User: What surface does this minibinder cover on its target, a CobB/CobQ-like glutamine amidotransferase domain-containing protein from Cyanophyceae?

Target: MQGLYFGGGFPEMFAQQLAENIPVRQALREAILTGMPTYAECGGLMYLCEFIVDFAGKSWPMVGVLPTSTIASKGLTLGYRQAIALRDSPLLRTDVVVWGHEFHRSQLTKVPKEPLYRTKGYDSQGQAGTEGWQLYQLHASYIHLHWGGFPSIPARFLQSMSYTGKLS

Starting binder: QSALFALARFDSKDSKRKEAFLDSAGFTEKETLFADDDVKIFRYTQSNGMVAFERRKGDKIIVVIILMDADDVDDDAIVEELKQ

Co-folded model of the target and the binder:
């Protein structure tokens, strides 16, 4: 067993369908809780939360491995990000610098106690902050990392878990 | 229109773990979509119509679960994507 990748999507648009697929949610939950290396970004992060609150305000249970939920909202978070890893994860070693972006209309109900990243924006709205989750063998954040691949061919990522911030 | 998916990877020696994973996730109906001397690609279907795909190549197994709206899934496009 080598790893899991969750990428793409707007799960708040399909929250009922995702919630109703209990066998898939339970199988993925068990794999992650038992130590399968896992990477999730944006929509993948939302799917791994306890609940998604959709745009109509209704709560839907998700995989539940992250001790937070997400709330869909009108506000758009959009921007380029520099992120420095504050701790080791299946993807990155501490102090590695990576670049990416956020693009989402949602926010977390809780912040991580031990964040994965220190972040900095590149636009006039950019502020230093912290973001992202590392627990079990899971690396999850809102940030879409810029490393050249679309999620459709994530086998390289899962095969090695060897990305070390070469984009810095 | 990006689809949310989960991609899982197993070594071929962990085939029992892959089978247990698919069984626990409810993917029990299997169909071969493509096979040659190098690559085999299978589709699995849940009773609710959701789909997963498996690629076997060398000593590696990749499983892709389509987490939402399987009605729009194009088997031929998936096969071409996974042949790499």
């Amino acid at each position: 067993m080598q790893g899991l990748y969750f990428g793409g999507g707007f799960p708040e648009m399909f929250a009922q369908q995702l919630a109703e697929n209990i066998p898939v949610r339970q199988a993925l939950r068990e794999a992650i809780l038992t130590g399968m290396p896992t990477y999730a970004e944006c929509g993948g992060l939302m799917y791994l939360c306890e609940f998604i609150v959709d745009f109509a305000g209704k709560s839907w249970p998700m995989v539940g491995v992250l001790p937070t939920s997400t709330i869909a909202s009108k506000g758009l978070t959009l921007g380029y990000r520099q992120a420095i890893a504050l701790r080791d994860s299946p993807l990155l070693r501490t102090d590695v610098v990576v670049w990416g972006h956020e693009f989402h209309r949602s926010q977390l109900t809780k912040v991580p106690k031990e964040p994965l990243y220190r972040t900095k924006g590149y636009d006039s709205q950019g502020q230093a902050g912290t973001e992202g989750w590392q627990l079990y063998q899971l690396h999850a954040s809102y940030i879409h990392l810029h490393w050249g691949g679309f999620p459709s061919i994530p086998a390289r990522f899962l095969q090695s878990m060897s990305y070390t911030g070469k984009l810095s | 229109q990006s689809a949310l998916f989960a991609l899982a990877r197993f070594d071929s020696k962990d085939s029992k773990r892959k089978e247990a994973f698919l069984d626990s996730a409810g993917f029990t109906e299997k169909e071969t979509l493509f096979a040659d001397d190098d690559v085999k690609i299978f589709r699995y279907t849940q009773s609710n119509g959701m789909v997963a795909f498996e690629r076997r190549k060398g000593d590696k197994i990749i499983v892709v679960i389509i987490l939402m709206d399987a009605d729009d899934v194009d088997d031929d496009a998936i096969v071409e994507e996974l042949k790499q």

Advisor: It covers a strand near the target's N-terminus and the largely hydrophobic faces of neighboring helices. All structures and binding effects here are computed predictions, not experimental findings. Each design is compared with the reference, the best so far, initially the starting binder.

User: What do L7F and R9H do?

Advisor: Binder Leu7 and Arg9 pair through their backbones with target Tyr5 and Gly3. Both touch target Leu158, and Arg9 also meets Gln159. The design scores level with the reference and is not kept. Phe7 now contacts target Tyr5 and Pro154. Both backbone bonds survive, which may explain the tolerance.

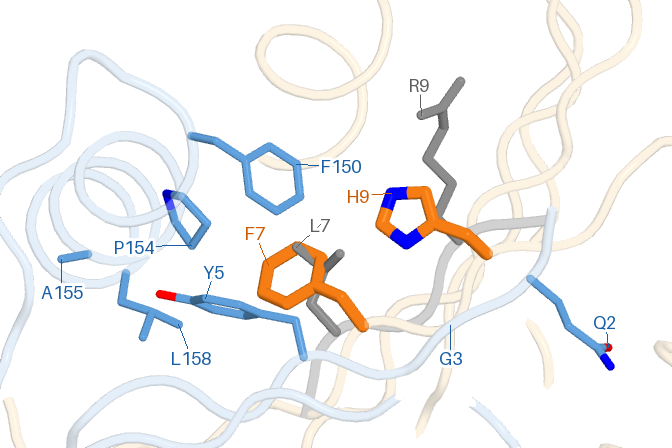
R9H and L7F near target Gly3, Tyr5 and Pro154, with old side chains gray, new ones orange and target residues blue. Throughout, dashed lines are the polar contacts of just the one model drawn; some don't hold up in repeat predictions, and the text doesn't count them.

User: And F10Y with S24K?

Advisor: Binder Phe10 grazes target Met1, Gln2 and Met36, and binder Ser24 grazes Pro23 and Ala27. Predicted binding is about unchanged, so neither is retained. Tyr10 rests against target Gln2 and Met36, while Lys24 forms a salt bridge with target Glu30, without evident benefit.

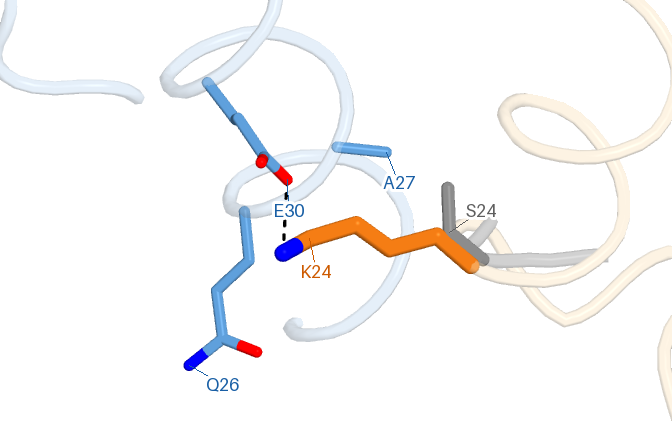
S24K beside target Gln26, Ala27 and Glu30.

User: What about A25L and L67R?

Advisor: Binder Ala25 touches target Val24, and binder Leu67 lies against target Phe6 and Tyr47. The calculation strongly disfavors the pair and yields no reliable pose. A charge on that aromatic patch may be costly, but neither substitution is isolated.

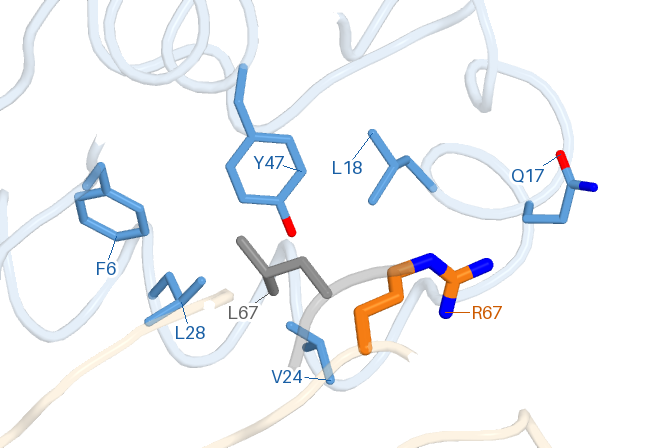
L67R near target Phe6, Leu18 and Tyr47.

User: How do F21M and D69E fare?

Advisor: Binder Phe21 covers target Ala27 and Leu28, while the backbone of binder Asp69 hydrogen-bonds to target Gln17. The score hardly moves, and the reference stays. Both new residues make only faint contact, perhaps offset by a new backbone bond between binder Phe5 and target Gly7.

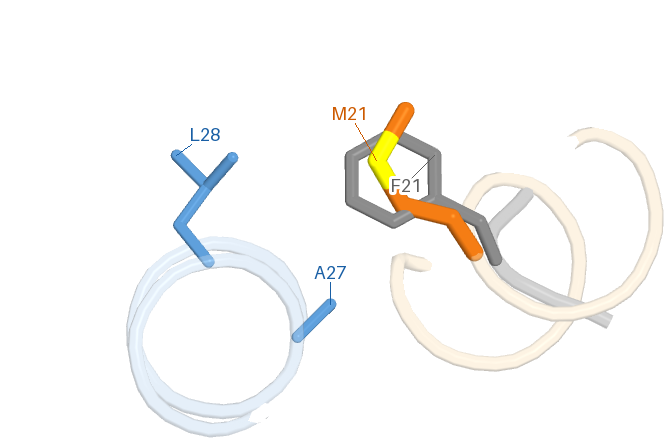
F21M beside target Ala27 and Leu28.

User: And A8E with A25Q?

Advisor: Binder Ala8 skims target Gly3 and Leu4, and Ala25, in the binder's first helix, meets target Val24. This design scores far below the reference. It cannot be placed reliably, possibly because larger polar side chains suit these nonpolar spots poorly.

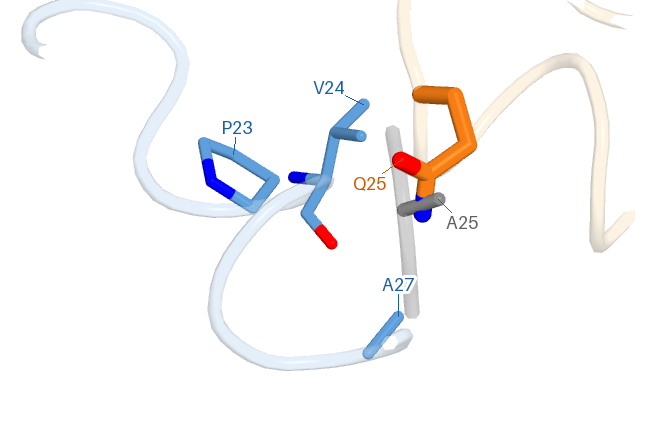
A25Q near target Pro23, Val24 and Ala27.

User: What about A25M and M50F?

Advisor: Binder Ala25 touches target Val24, and binder Met50 touches target Gln17. The pair is predicted to strengthen binding, and this design becomes the reference. Met25 spans target Val24, Ala27 and Leu28, while Phe50 covers target Gln17, Leu18 and Asn21. Binder Ser2 and Phe5 gain backbone bonds to target Gly9 and Gly7. Fuller hydrophobic coverage probably helps, though the credit cannot be divided.

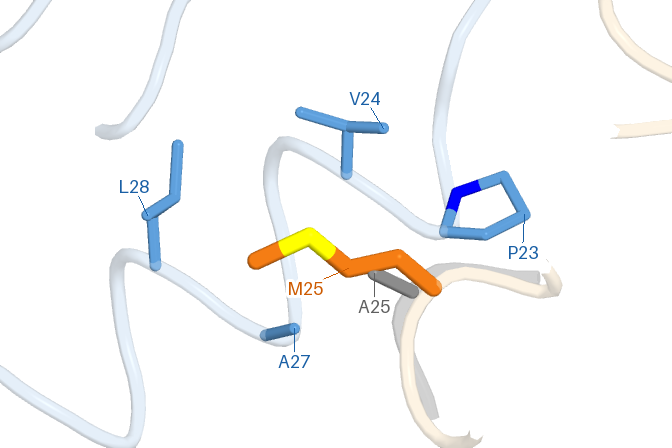
A25M beside target Val24, Ala27 and Leu28.

User: What happens with A6W and F50S?

Advisor: Binder Ala6 sits against target Phe6, and binder Phe50 against target Gln17, Leu18 and Asn21. The result is far inferior by the score. Trp6 additionally reaches target Leu4, Val24 and Leu28, but Ser50 only brushes Asn21. Lost helix coverage or crowding by tryptophan could be responsible.

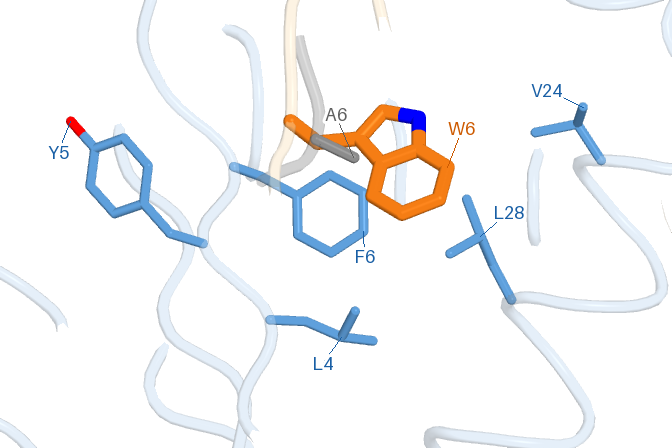
A6W among target Leu4, Phe6, Val24 and Leu28.

User: And F5P with F27Y?

Advisor: Binder Phe5 contacts target Tyr5 and bonds with Gly7, while binder Phe27 grazes target Val24. The calculation disfavors this design. Pro5 keeps the bond but trades its packing partners for target Leu158 and Met161, and Tyr27 stays peripheral. Proline may fit the strand poorly, although its effect is not isolated.

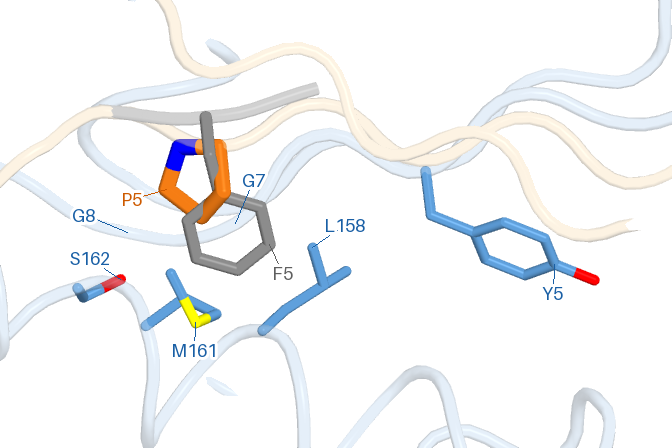
F5P near target Tyr5, Gly7, Leu158 and Met161.

User: How about L4R and F10M?

Advisor: Binder Leu4 nestles among target Leu18, Gly43 and Tyr47, and binder Phe10 touches target Gln2. Together they are predicted to weaken binding greatly. The pose shifts, with Arg4 moving to target Gly9, Phe10 and Pro11, and Met10 to target Met1. Vacating the leucine's hydrophobic pocket is a likely cost.

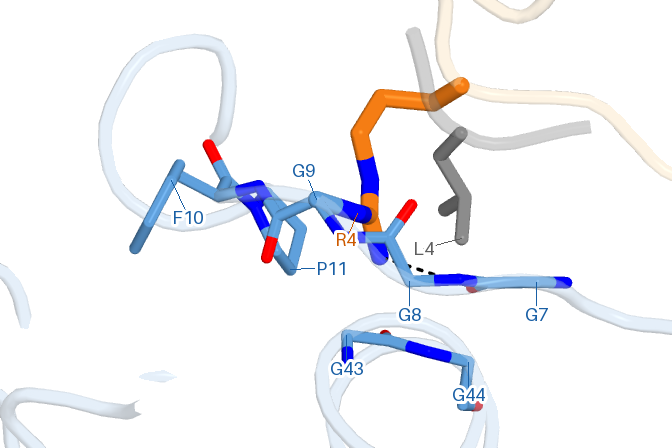
L4R near target Gly9, Phe10, Pro11 and Gly43.

User: What do R9F and E29N do?

Advisor: Binder Arg9 now only skims the target's N-terminus and Leu158, and binder Glu29 has no lasting contact. The design roughly ties with the reference, which stays. In a shifted pose, Phe9 bonds through its backbone to target Gly3 and touches Met161, while Asn29 remains uninvolved. Losing the bond to target Gly7 may cancel any gain.

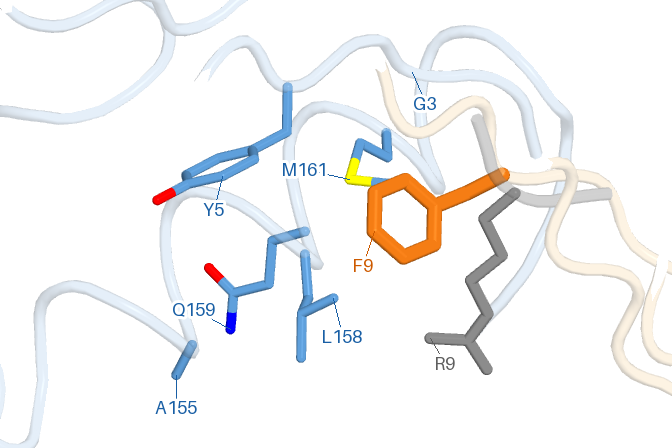
R9F near target Gly3, Leu158 and Met161.

User: And F5Y with Q46N?

Advisor: Binder Phe5 lies along target Tyr5 and Gly7, and binder Gln46 hydrogen-bonds to target Asn21. The pair scores far below the reference. The new tyrosine keeps those contacts and adds a bond to target Ser152. Asn46 loses the Asn21 bond, plausibly because it is too short, and binder Asn48 loses its neighboring contacts.

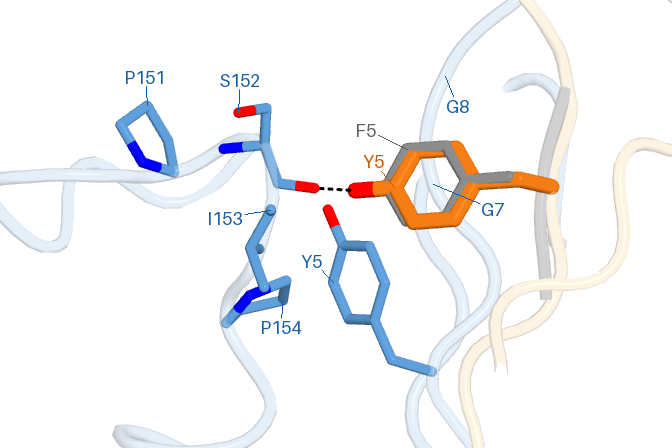
F5Y beside target Tyr5, Gly7 and Ser152.

User: What about M25Y and F50M?

Advisor: Binder Met25 covers target Val24, Ala27 and Leu28, and binder Phe50 covers target Gln17, Leu18 and Asn21. This design is heavily disfavored by the calculation. No dependable pose emerges. Methionine at 50 was tolerated in the starting binder, so suspicion falls on the bulky, rigid tyrosine.

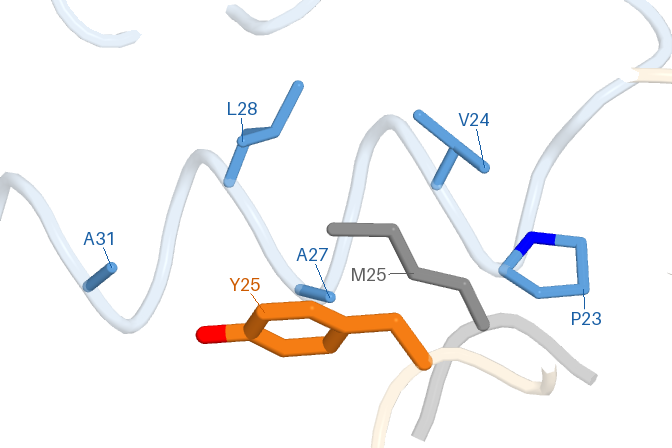
M25Y near target Val24, Ala27 and Leu28.

User: How do F10I and L67M fare?

Advisor: Binder Phe10 touches target Gln2, and binder Leu67 touches target Tyr47. The calculation has no clear preference, so neither is kept. Ile10 makes little contact, while Met67 holds target Tyr47 and adds Leu18. Contacts with target Phe14 and Gln17 are lost nearby, perhaps balancing that addition.

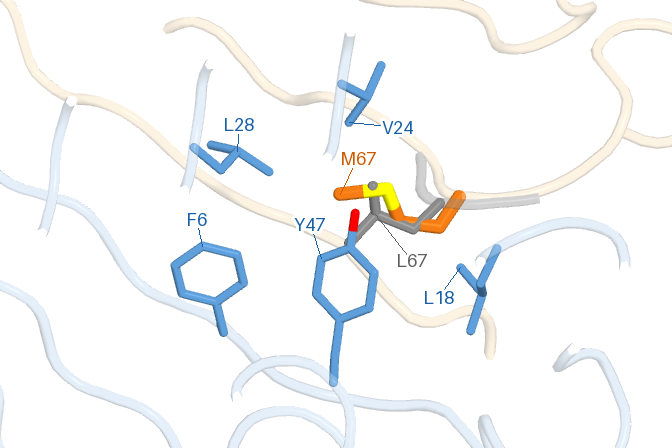
L67M beside target Leu18 and Tyr47.

User: And A3P with F5Y?

Advisor: Binder Ala3 brushes target Gly7 through Gly9, and binder Phe5 contacts target Tyr5 and Gly7. The design scores about even, leaving the reference in place. Pro3 remains marginal, and the tyrosine adds target Phe150. Its tolerance here suggests that Q46N drove the earlier loss.

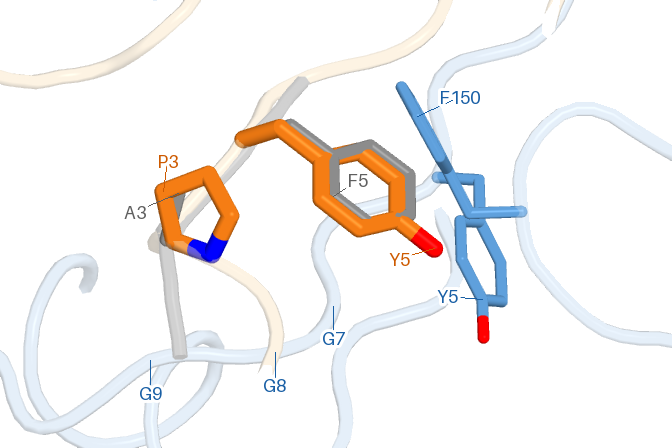
F5Y and A3P near target Tyr5, Gly7, Gly9 and Phe150.

User: What about R17E and M68R?

Advisor: Binder Arg17 touches target Gln2, and binder Met68 touches target Phe14. This design is superior by the score and becomes the reference. The pose shifts, Glu17 hydrogen-bonds to the backbone of target Met1, and Arg68 still meets Phe14. Binder Ala8 and Phe10 also reach Met1, and binder Arg9 gains a backbone bond with target Gln2. An acid may suit the positively charged N-terminus, though Arg68 could contribute.

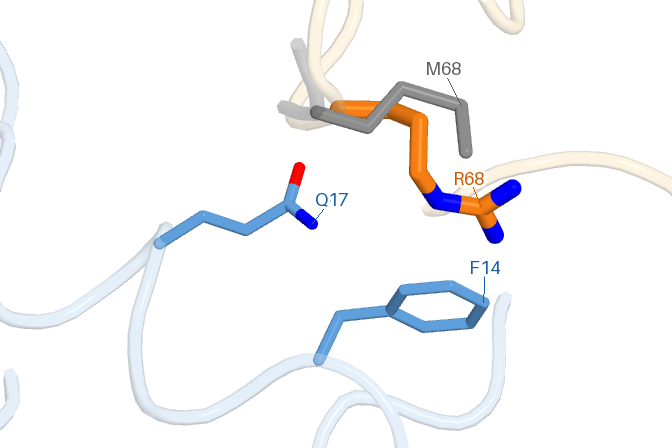
M68R beside target Phe14 and Gln17.

User: What happens with D11E and L82F?

Advisor: Binder Asp11 hydrogen-bonds to target Gln2, while binder Leu82 has no persistent contact. The pair is predicted to weaken binding sharply. Glu11 pairs with Gln2 through its backbone, and Phe82 stays unengaged. Binder Arg9 now bonds to target Tyr5, and binder Leu4 leaves target Gly43 and Tyr47, suggesting that the strand slips out of register.

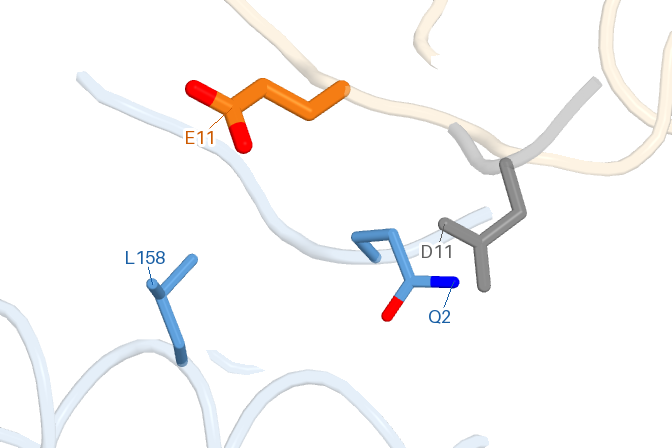
D11E near target Gln2 and Leu158, with the old binder laid onto the new pose.

User: And F10M with L82H?

Advisor: Binder Phe10 rests on target Met1, and binder Leu82 has no regular partner. By the score, the design is far inferior. Met10 keeps Met1, and His82 bonds to the backbone of target Phe157. The pose shifts, separating binder Glu17 from its packing against Met1 and binder Phe21 from target Leu28, which may outweigh the new bond.

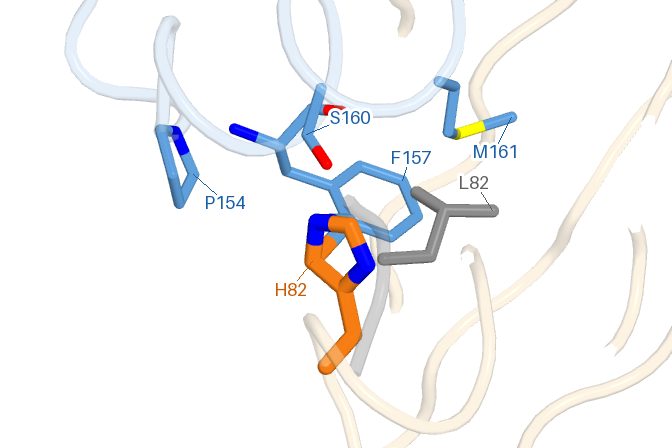
L82H near target Pro154, Phe157 and Met161.

User: How about L4Q and M25L?

Advisor: Binder Leu4 contacts target Gly8, Leu18, Gly43 and Tyr47, and binder Met25 covers target Val24 and Ala27. The calculation strongly disfavors the pair. Gln4 bonds to target Gly7 but abandons Leu18 and Tyr47, whereas Leu25 keeps its partners and adds target Leu28. Polarity in the pocket seems the likelier cause, though Leu25 is not cleared.

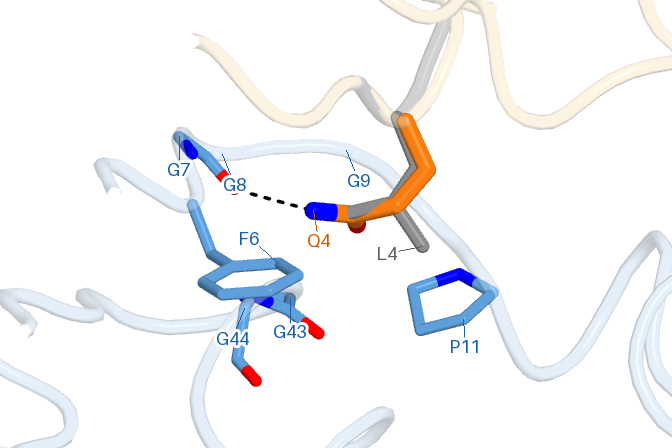
L4Q near target Gly7, Gly8 and Gly43.

User: Which design is best overall?

Advisor: The one carrying A25M, M50F, R17E and M68R. It scores far above the start, and its interface is predicted with confidence.

Final binder: QSALFALARFDSKDSKEKEAFLDSMGFTEKETLFADDDVKIFRYTQSNGFVAFERRKGDKIIVVIILRDADDVDDDAIVEELKQ

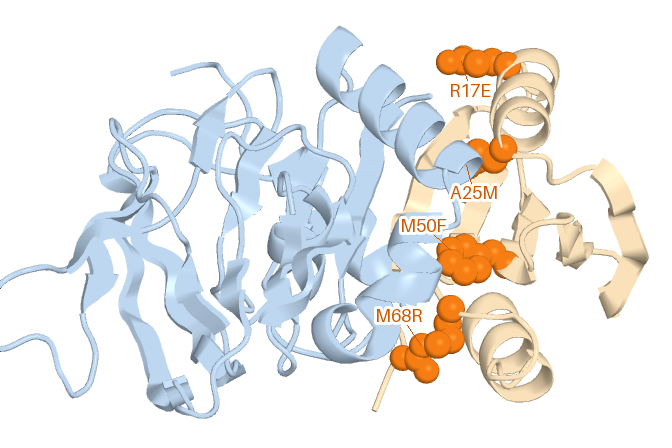
The final complex, with the target pale blue, the binder pale orange and side chains that differ from the start as orange spheres.

User: What does this target want from a binder?

Advisor: The predictions favor a binder strand, positions 5 to 9, paired in register with the target's N-terminal strand. Hydrophobic binder residues anchor it: Leu4 in the pocket by target Leu18 and Tyr47, an aromatic ring at 5, and leucine or methionine at 67. Flexible Met25 and aromatic Phe50 together cover the target helices. Among polar contacts, the predictions favor binder Gln46 reaching target Asn21, and binder Glu17, introduced alongside Arg68, at target Met1.

Because substitutions come in pairs, the cautions are inferences. On the binder, the predictions argue against polar residues at 4, proline at 5, bulk at 6, charge at 8 or 67, a shorter side chain at 46 and serine at 50. Leucine, glutamine and tyrosine at 25 appear only in disfavored designs, as do Met10 and changes at 11 or 82. An extra peripheral hydrogen bond is not expected to make up for disturbing the central contacts.